Student: The surface this minibinder covers is built mostly from strands and a connecting loop, with nonpolar and acidic side chains close together. It belongs to an FAD-binding FR-type domain-containing protein.

Target: MYQIISKETLAPAIHEYEILAPKVAKKAKAGQFVILRVDENGERIPLTIADYNREAGTITIVFAEAGYSTKKLAKLNAGDAVQDFVGPLGVPSHVERFGKVVMVAGGVGVLRFSPSPGI

Starting binder: SYSEEDIYFIIALWKMRRNGKESFRIMDAFLDGRISASEAMERLMDLPGNGPVSMERIVDFLRERLQDPSLSDEQRAVLERMLDLAEIMDAHFQ

Backbone model:
């Protein structure tokens, strides 16, 4: 139950959504990510937090149409809603400045490049 | 066709469009070798979005800086890919 407030296409198959998620927006920092599900049976999709607005209670995400779930997400419009929107997750980019963060912070890349917490 | 790296460049360009002159200062610092690409991206993502500029101005900025023969291989590769993406984005904002 997270409404899409606005939608903008930035390039072919690349979309920017502003999503109403006040609890996430209160805590969000640049370079963190969210986990989104489009509907009750949807995949969990990690997406980079591109911006946040604490007063409006919104999070901005940017994503590409790549697979079934992101193409389904891309078919939504302002006024539609997504099922789940969990976050903020991940370490803010200022804390993850060691090594190879520049190219992969956020989204699926964050999960792949973060050191596993051990065992 | 877009890589995960391209998504970050598109976010960076989107931040530049919203932050004008401050974003150009950050990019100049990167291209002059004063900060790393990761530091530049981090600072761009922290910008508040209160100084809009056209994608045309961003394209012109990138083209001008790409003329610098002293760019490192990394700086040139970043700039070339960002320019490609900026030109695509400019077409959508016309």
């Amino acid at each position: 139950m997270y409404q899409i407030i606005s939608k903008e296409t930035l390039a072919p198959a690349i979309h920017e959504y502003e999503i109403l998620a006040p609890k996430v927006a209160k805590k969000a920092k640049a370079g963190q990510f969210v986990i989104l599900r489009v509907d009750e049976n949807g995949e969990r999709i990690p997406l980079t937090i591109a911006d946040y607005n604490r007063e409006a209670g919104t999070i901005t995400i940017v994503f590409a149409e790549a697979g079934y779930s992101t193409k389904k997400l891309a078919k939504l419009n302002a006024g539609d809603a997504v099922q789940d929107f969990v976050g903020p997750l991940g370490v803010p980019s200022h804390v993850e400045r060691f090594g190879k963060v520049v190219m992969v912070a956020g989204g699926v890349g964050v999960l792949r490049f973060s050191p596993s917490p051990g065992i | 066709s877009y890589s995960e790296e391209d998504i970050y460049f598109i976010i960076a360009l989107w931040k530049m469009r919203r932050n004008g002159k401050e974003s150009f200062r950050i990019m100049d610092a990167f291209l002059d070798g004063r900060i790393s690409a990761s530091e530049a991206m981090e600072r761009l993502m922290d910008l508040p979005g209160n100084g809009p500029v056209s994608m045309e101005r961003i394209v012109d900025f990138l083209r001008e800086r790409l003329q610098d023969p002293s760019l490192s291989d990394e700086q040139r590769a970043v700039l070339e890919r960002m320019l490609d993406l900026a030109e695509i984005m400019d077409a959508h904002f016309q």

How do they meet?

Tutor: Binder helix 1 lays I7, I10 and I11 against target I14, A50, V62 and A64, while binder K15, R17 and R18 pair with target E8 or D51. Helix 4 lies around target L10. Every structure and outcome we discuss is a computational prediction about the interface, with nothing measured.

Student: Trial 1 is Y2D+E39K+M45R. What happens?

Tutor: Predicted binding is greatly reduced. Binder Y2, in a loop, originally hydrogen-bonds to the backbone of target P12 and rests on target I14. In helix 2, M45 only grazes the target and E39 has no lasting contact. The variant cannot be placed reliably, so the cause stays open.

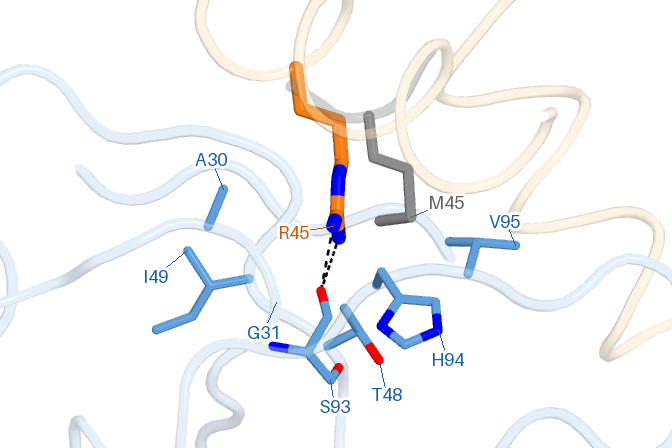
Binder M45R, with the old side chain gray and the new one orange, is shown near target A30, G31, T48 and I49 in blue. In every panel, a dashed line is a polar contact in that particular model; only those that persist from model to model count as bonds in the text.

Student: And trial 2, I10G+S38D?

Tutor: A large predicted loss. Glycine gives up binder I10's contact with target I14, and the binder shifts. Position 38, in helix 2, makes no steady contact either way. Glycine may both leave a gap and loosen helix 1, though its effect is not isolated.

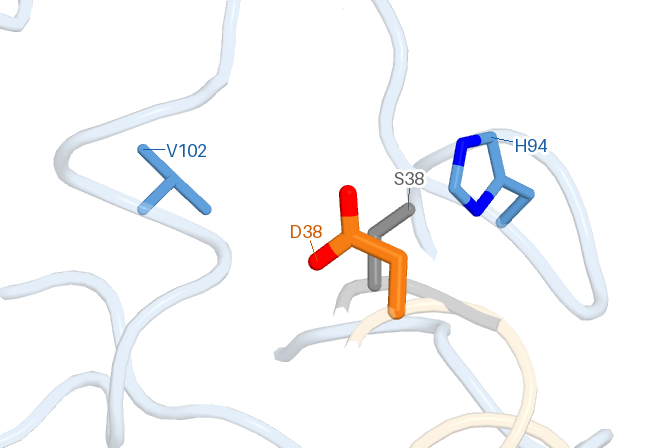
Binder S38D is shown with target H94 and V102.

Student: What about E39I+E42K+M89L in trial 3?

Tutor: The modelled interaction gets much weaker. In helix 2, I39 gains contact with target E96 and K42 skims the surface, while L89 in helix 4 still meets target L10. However, the binder moves: its W14 gains a hydrogen bond to target E16 but leaves A50, and its Y2 loses the backbone hydrogen bond. New contacts need not mean a better overall fit.

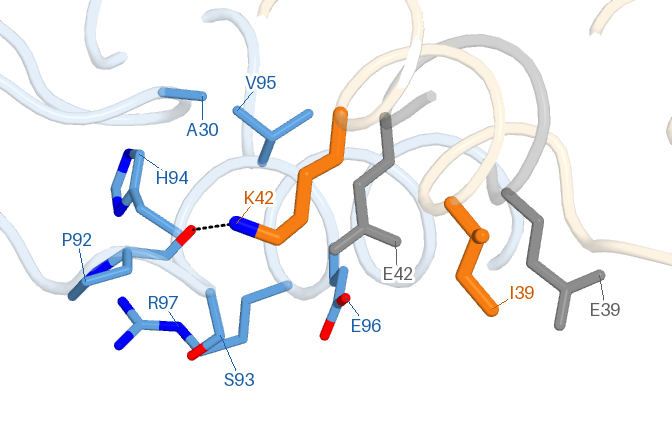
Binder E39I+E42K appears beside target A30, P92, V95 and E96.

Student: How does trial 4, I10Y+W14F+H92R, fare?

Tutor: Predicted binding is reduced. Binder W14 spans target L10, E16, A50, D51 and T60, whereas the smaller phenylalanine keeps only E16 and T60. Binder R92 keeps target T9 but loses L10 and A11. The new tyrosine reaches target A11 as well as I14, apparently too little to compensate.

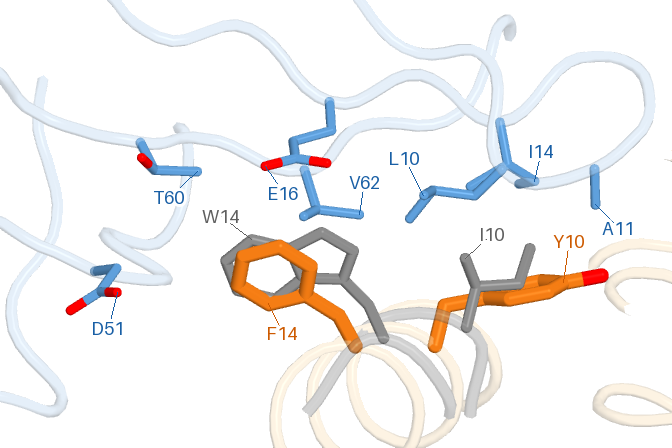
Binder I10Y+W14F is drawn with target A11, I14, E16 and T60.

Student: Trial 5 is R17E+E39K. What is the result?

Tutor: Predicted binding drops sharply. Reversing binder R17's charge removes its salt bridge to target E8, and position 39 remains without a steady partner. As the binder shifts, its W14 leaves target A50 and its H92 leaves target L10. Repulsion between the new glutamate and target E8 is a plausible contributor.

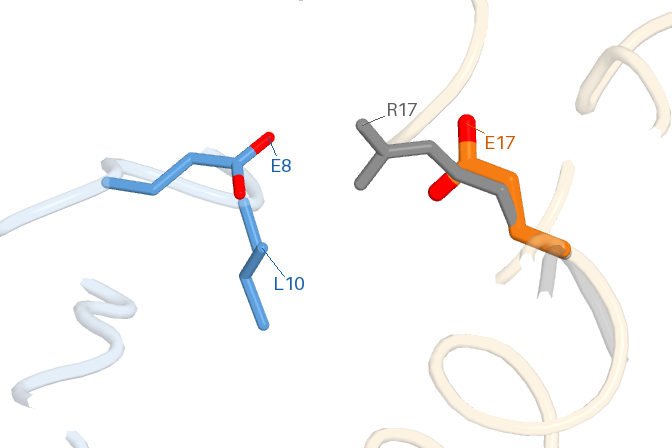
Binder R17E is shown with target E8 and L10.

Student: What does D46T+M89D do in trial 6?

Tutor: It brings a large predicted loss. Beforehand, binder M89 lies against target L10, and D46 in helix 2 just brushes target A30. A charged aspartate probably suits that leucine poorly, but the variant's placement is too uncertain to tell.

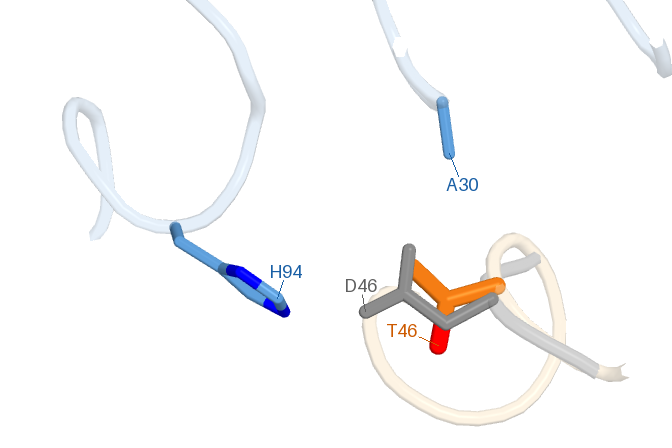
Binder D46T, overlaid on the earlier design's pose, appears with target A30 and H94.

Student: And I10L+H92E, trial 7?

Tutor: The modelled interaction gets weaker. The new leucine still touches target I14, and binder E92 keeps target L10 and A11 but loses T9. The binder shifts, and its F93 leaves target L10. Charge may be unwelcome on this largely nonpolar patch, which would also fit H92R.

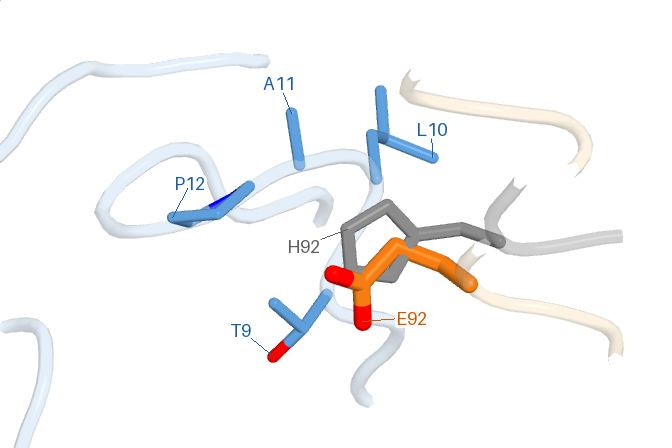
Binder H92E is drawn beside target T9, L10, A11 and P12.

Student: What comes of trial 8, Y8I+H92L?

Tutor: Predicted binding is much reduced. Binder Y8, in helix 1, touches and hydrogen-bonds to target T48; isoleucine does neither, and the pose moves. Binder L92 keeps the histidine's partners. That casts suspicion on Y8I without proving it responsible.

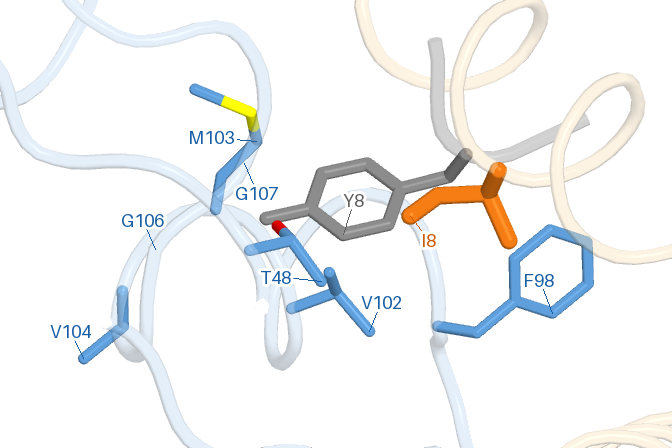
Binder Y8I appears with target T48 and F98.

Student: Trial 9 is R17N+E39D. How does it compare?

Tutor: Predicted binding is essentially unchanged, so the starting sequence remains the working design. The salt bridge to target E8 disappears, binder D39 finds no partner, and the shifted binder's Y2 reaches target A64. That bridge thus seems dispensable here, and trial 5 may instead reflect repulsion, E39K or both.

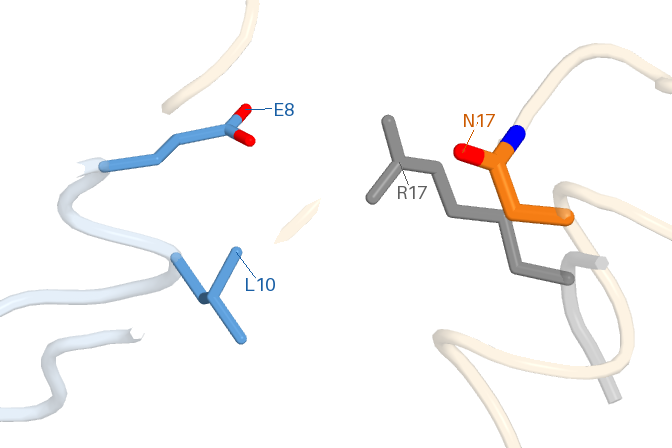
Binder R17N is shown near target E8 and L10.

Student: What about trial 10, S38H+F93L?

Tutor: The modelled interaction stays about as strong, and neither change is kept. Binder H38, like the serine, has no steady contact. In helix 4, leucine only skims target E8 and L10, where phenylalanine sits snugly, while binder Y2 gains target A64. The aromatic ring appears unnecessary.

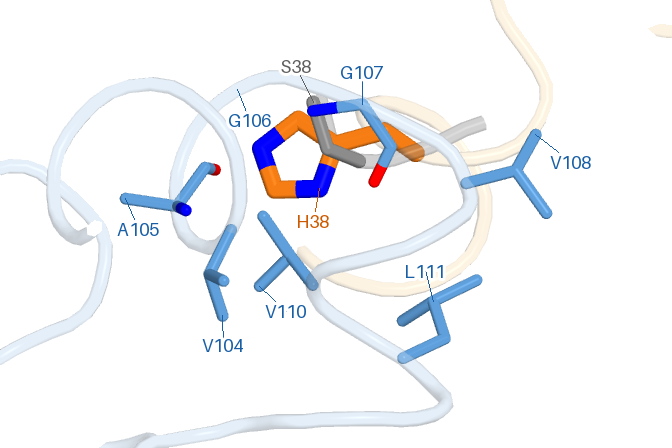
Binder S38H is drawn with target V104, A105, G106 and G107.

Student: And trial 11, S38Y+E42Y+D46Y?

Tutor: The predicted loss is large. These helix 2 positions start with little or no target contact, and the variant has no dependable docking arrangement. Three bulky rings might crowd the surface, but no contacts confirm that.

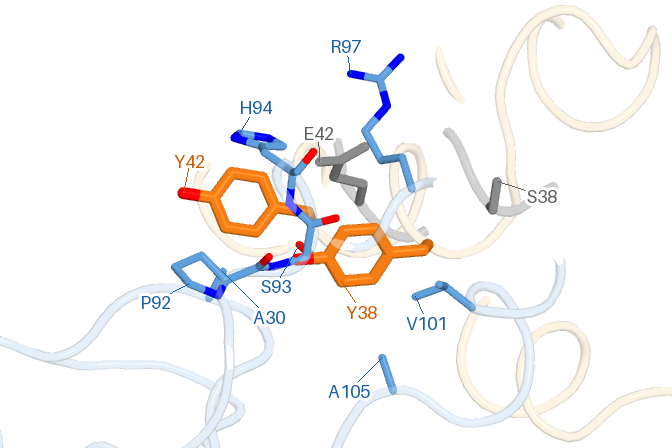
Binder S38Y+E42Y, overlaid on the earlier design's pose, appears with target P92, S93, H94 and R97.

Student: What happens with W14R+H92V in trial 12?

Tutor: Predicted binding is improved, and this becomes the working design. Tryptophan only rests against target E16 and D51, whereas arginine forms salt bridges with both, giving up the other contacts. Binder V92 keeps target L10 and A11 and trades T9 for P12. In the shifted pose, binder R18 bridges to target E8 and E16 and binder M45 settles on target A30, though binder I7 leaves target A64. Both the positive charge among acids and the nonpolar valine could contribute.

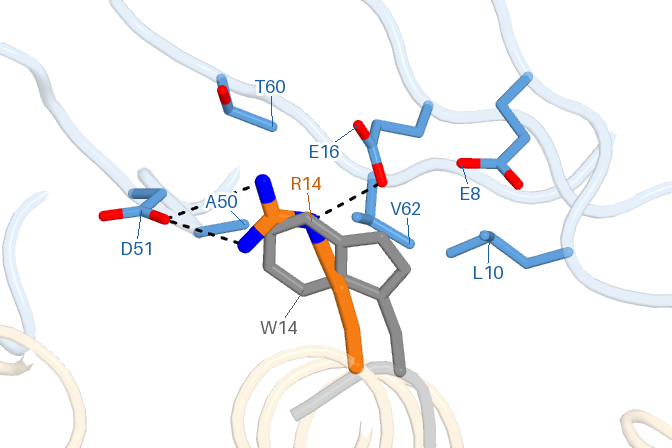
Binder W14R is shown with target L10, E16, D51 and T60.

Student: How does trial 13, E5I+Y8D, turn out?

Tutor: There is no clear predicted gain or loss, and the working design stays. Position 5, in helix 1, has no steady contact in either form. Aspartate loses binder Y8's contacts with target T48 and F98, and binder M45 slips off target A30. The contacts do not explain this tolerance, but it warns against treating Y8 as essential.

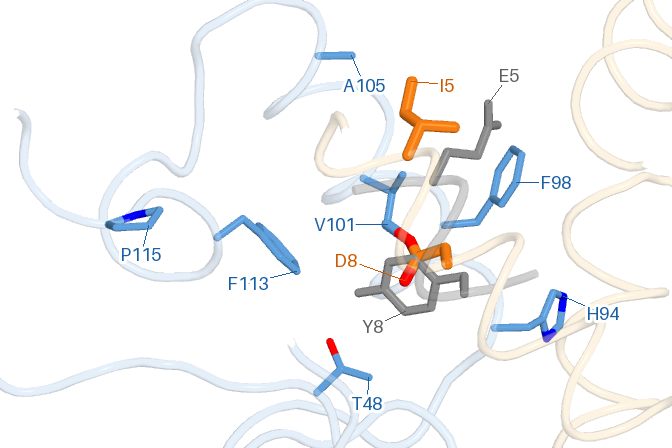
Binder E5I+Y8D appears with target T48, H94 and F98.

Student: Trial 14 is I88L+F93L. What does it do?

Tutor: The modelled interaction gets stronger, and both changes carry forward. In helix 4, L88 keeps target P12 but loses A11, and L93 retains target E8 and L10. The pose adjusts, bringing binder V92 onto target T9. A better shape match is plausible, although F93L also features in the neutral trial 10 and cannot take the credit alone.

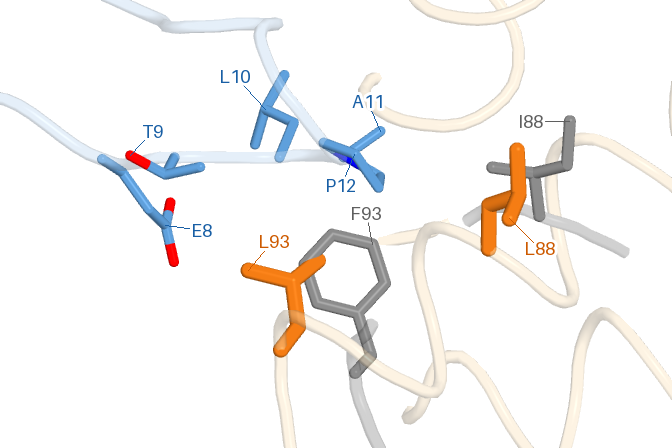
Binder I88L+F93L is drawn with target E8, L10, A11 and P12.

Student: And I10V+R18K+D46N in trial 15?

Tutor: A predicted gain, so all three enter the working design. Binder V10 keeps target I14 and adds L10, while binder I7 gains target I14 and V62. Perhaps the smaller valine lets helix 1 settle better. Meanwhile, binder K18 lacks the arginine's salt bridge to target E16, binder M45 leaves target A50, and position 46 still only brushes target A30.

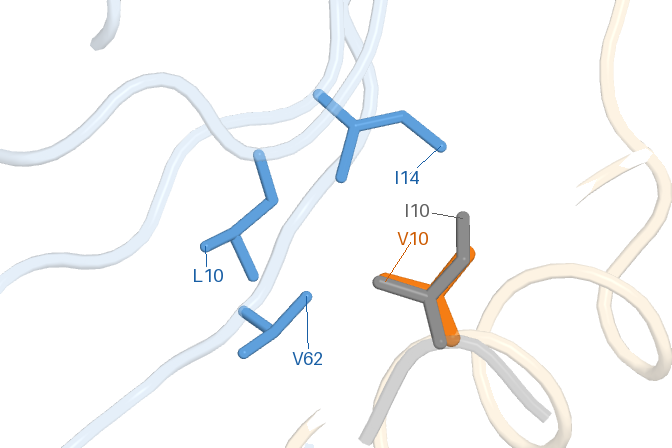
Binder I10V is shown beside target L10, I14 and V62.

Student: What about trial 16, E5Y+R14I+S38D?

Tutor: Predicted binding is reduced, and the changes are dropped. The new isoleucine touches target L10 but cannot form arginine's salt bridges with target E16 and D51. Binder S38, which by now touches target V95 and hydrogen-bonds to its backbone, loses both interactions as aspartate and merely grazes target R97. Binder Y5 finds no partner, and helix 1's contacts rearrange. Either lost attachment could matter.

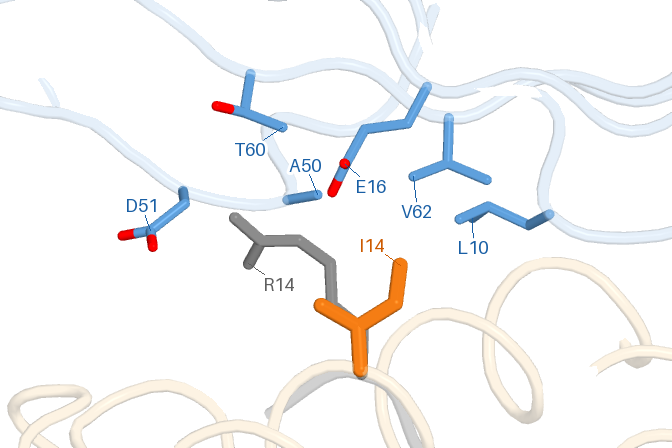
Binder R14I appears with target L10, E16 and D51.

Student: Which design comes out best overall?

Tutor: The working design from trial 15, carrying I10V+W14R+R18K+D46N+I88L+H92V+F93L. Its predicted binding is greatly improved over the start, and its interface is modelled with confidence.

Final binder: SYSEEDIYFVIALRKMRKNGKESFRIMDAFLDGRISASEAMERLMNLPGNGPVSMERIVDFLRERLQDPSLSDEQRAVLERMLDLAELMDAVLQ

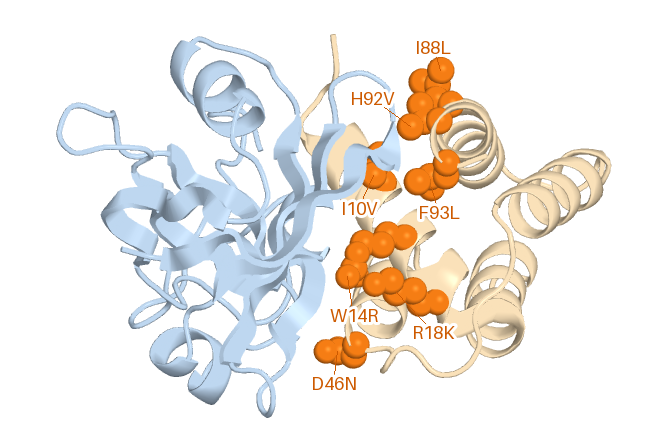
The whole final complex shows the target in pale blue and the binder in pale orange, with side chains that differ from the start as orange spheres.

Student: So what does this target want from a binder?

Tutor: The predictions favor nonpolar side chains at binder positions 7, 10 and 11, covering the strands around target I14 and V62. Beside them, they favor positive charge: binder R14 pairs with target E16 and D51, and binder K15 with D51. Binder R17 pairs with target E8, though a neutral residue is tolerated there.

On helix 4, they favor L88, M89, V92 and L93 along the target stretch from E8 to P12. At the edges, binder Y2 and S38 offer hydroxyls to the backbone of target P12 and V95.

The predictions disfavor designs with glycine at binder position 10, an acid at 17 or 38, charge at 89 or 92, or several new bulky rings on helix 2. Since every trial combines changes, each single-position preference remains an inference.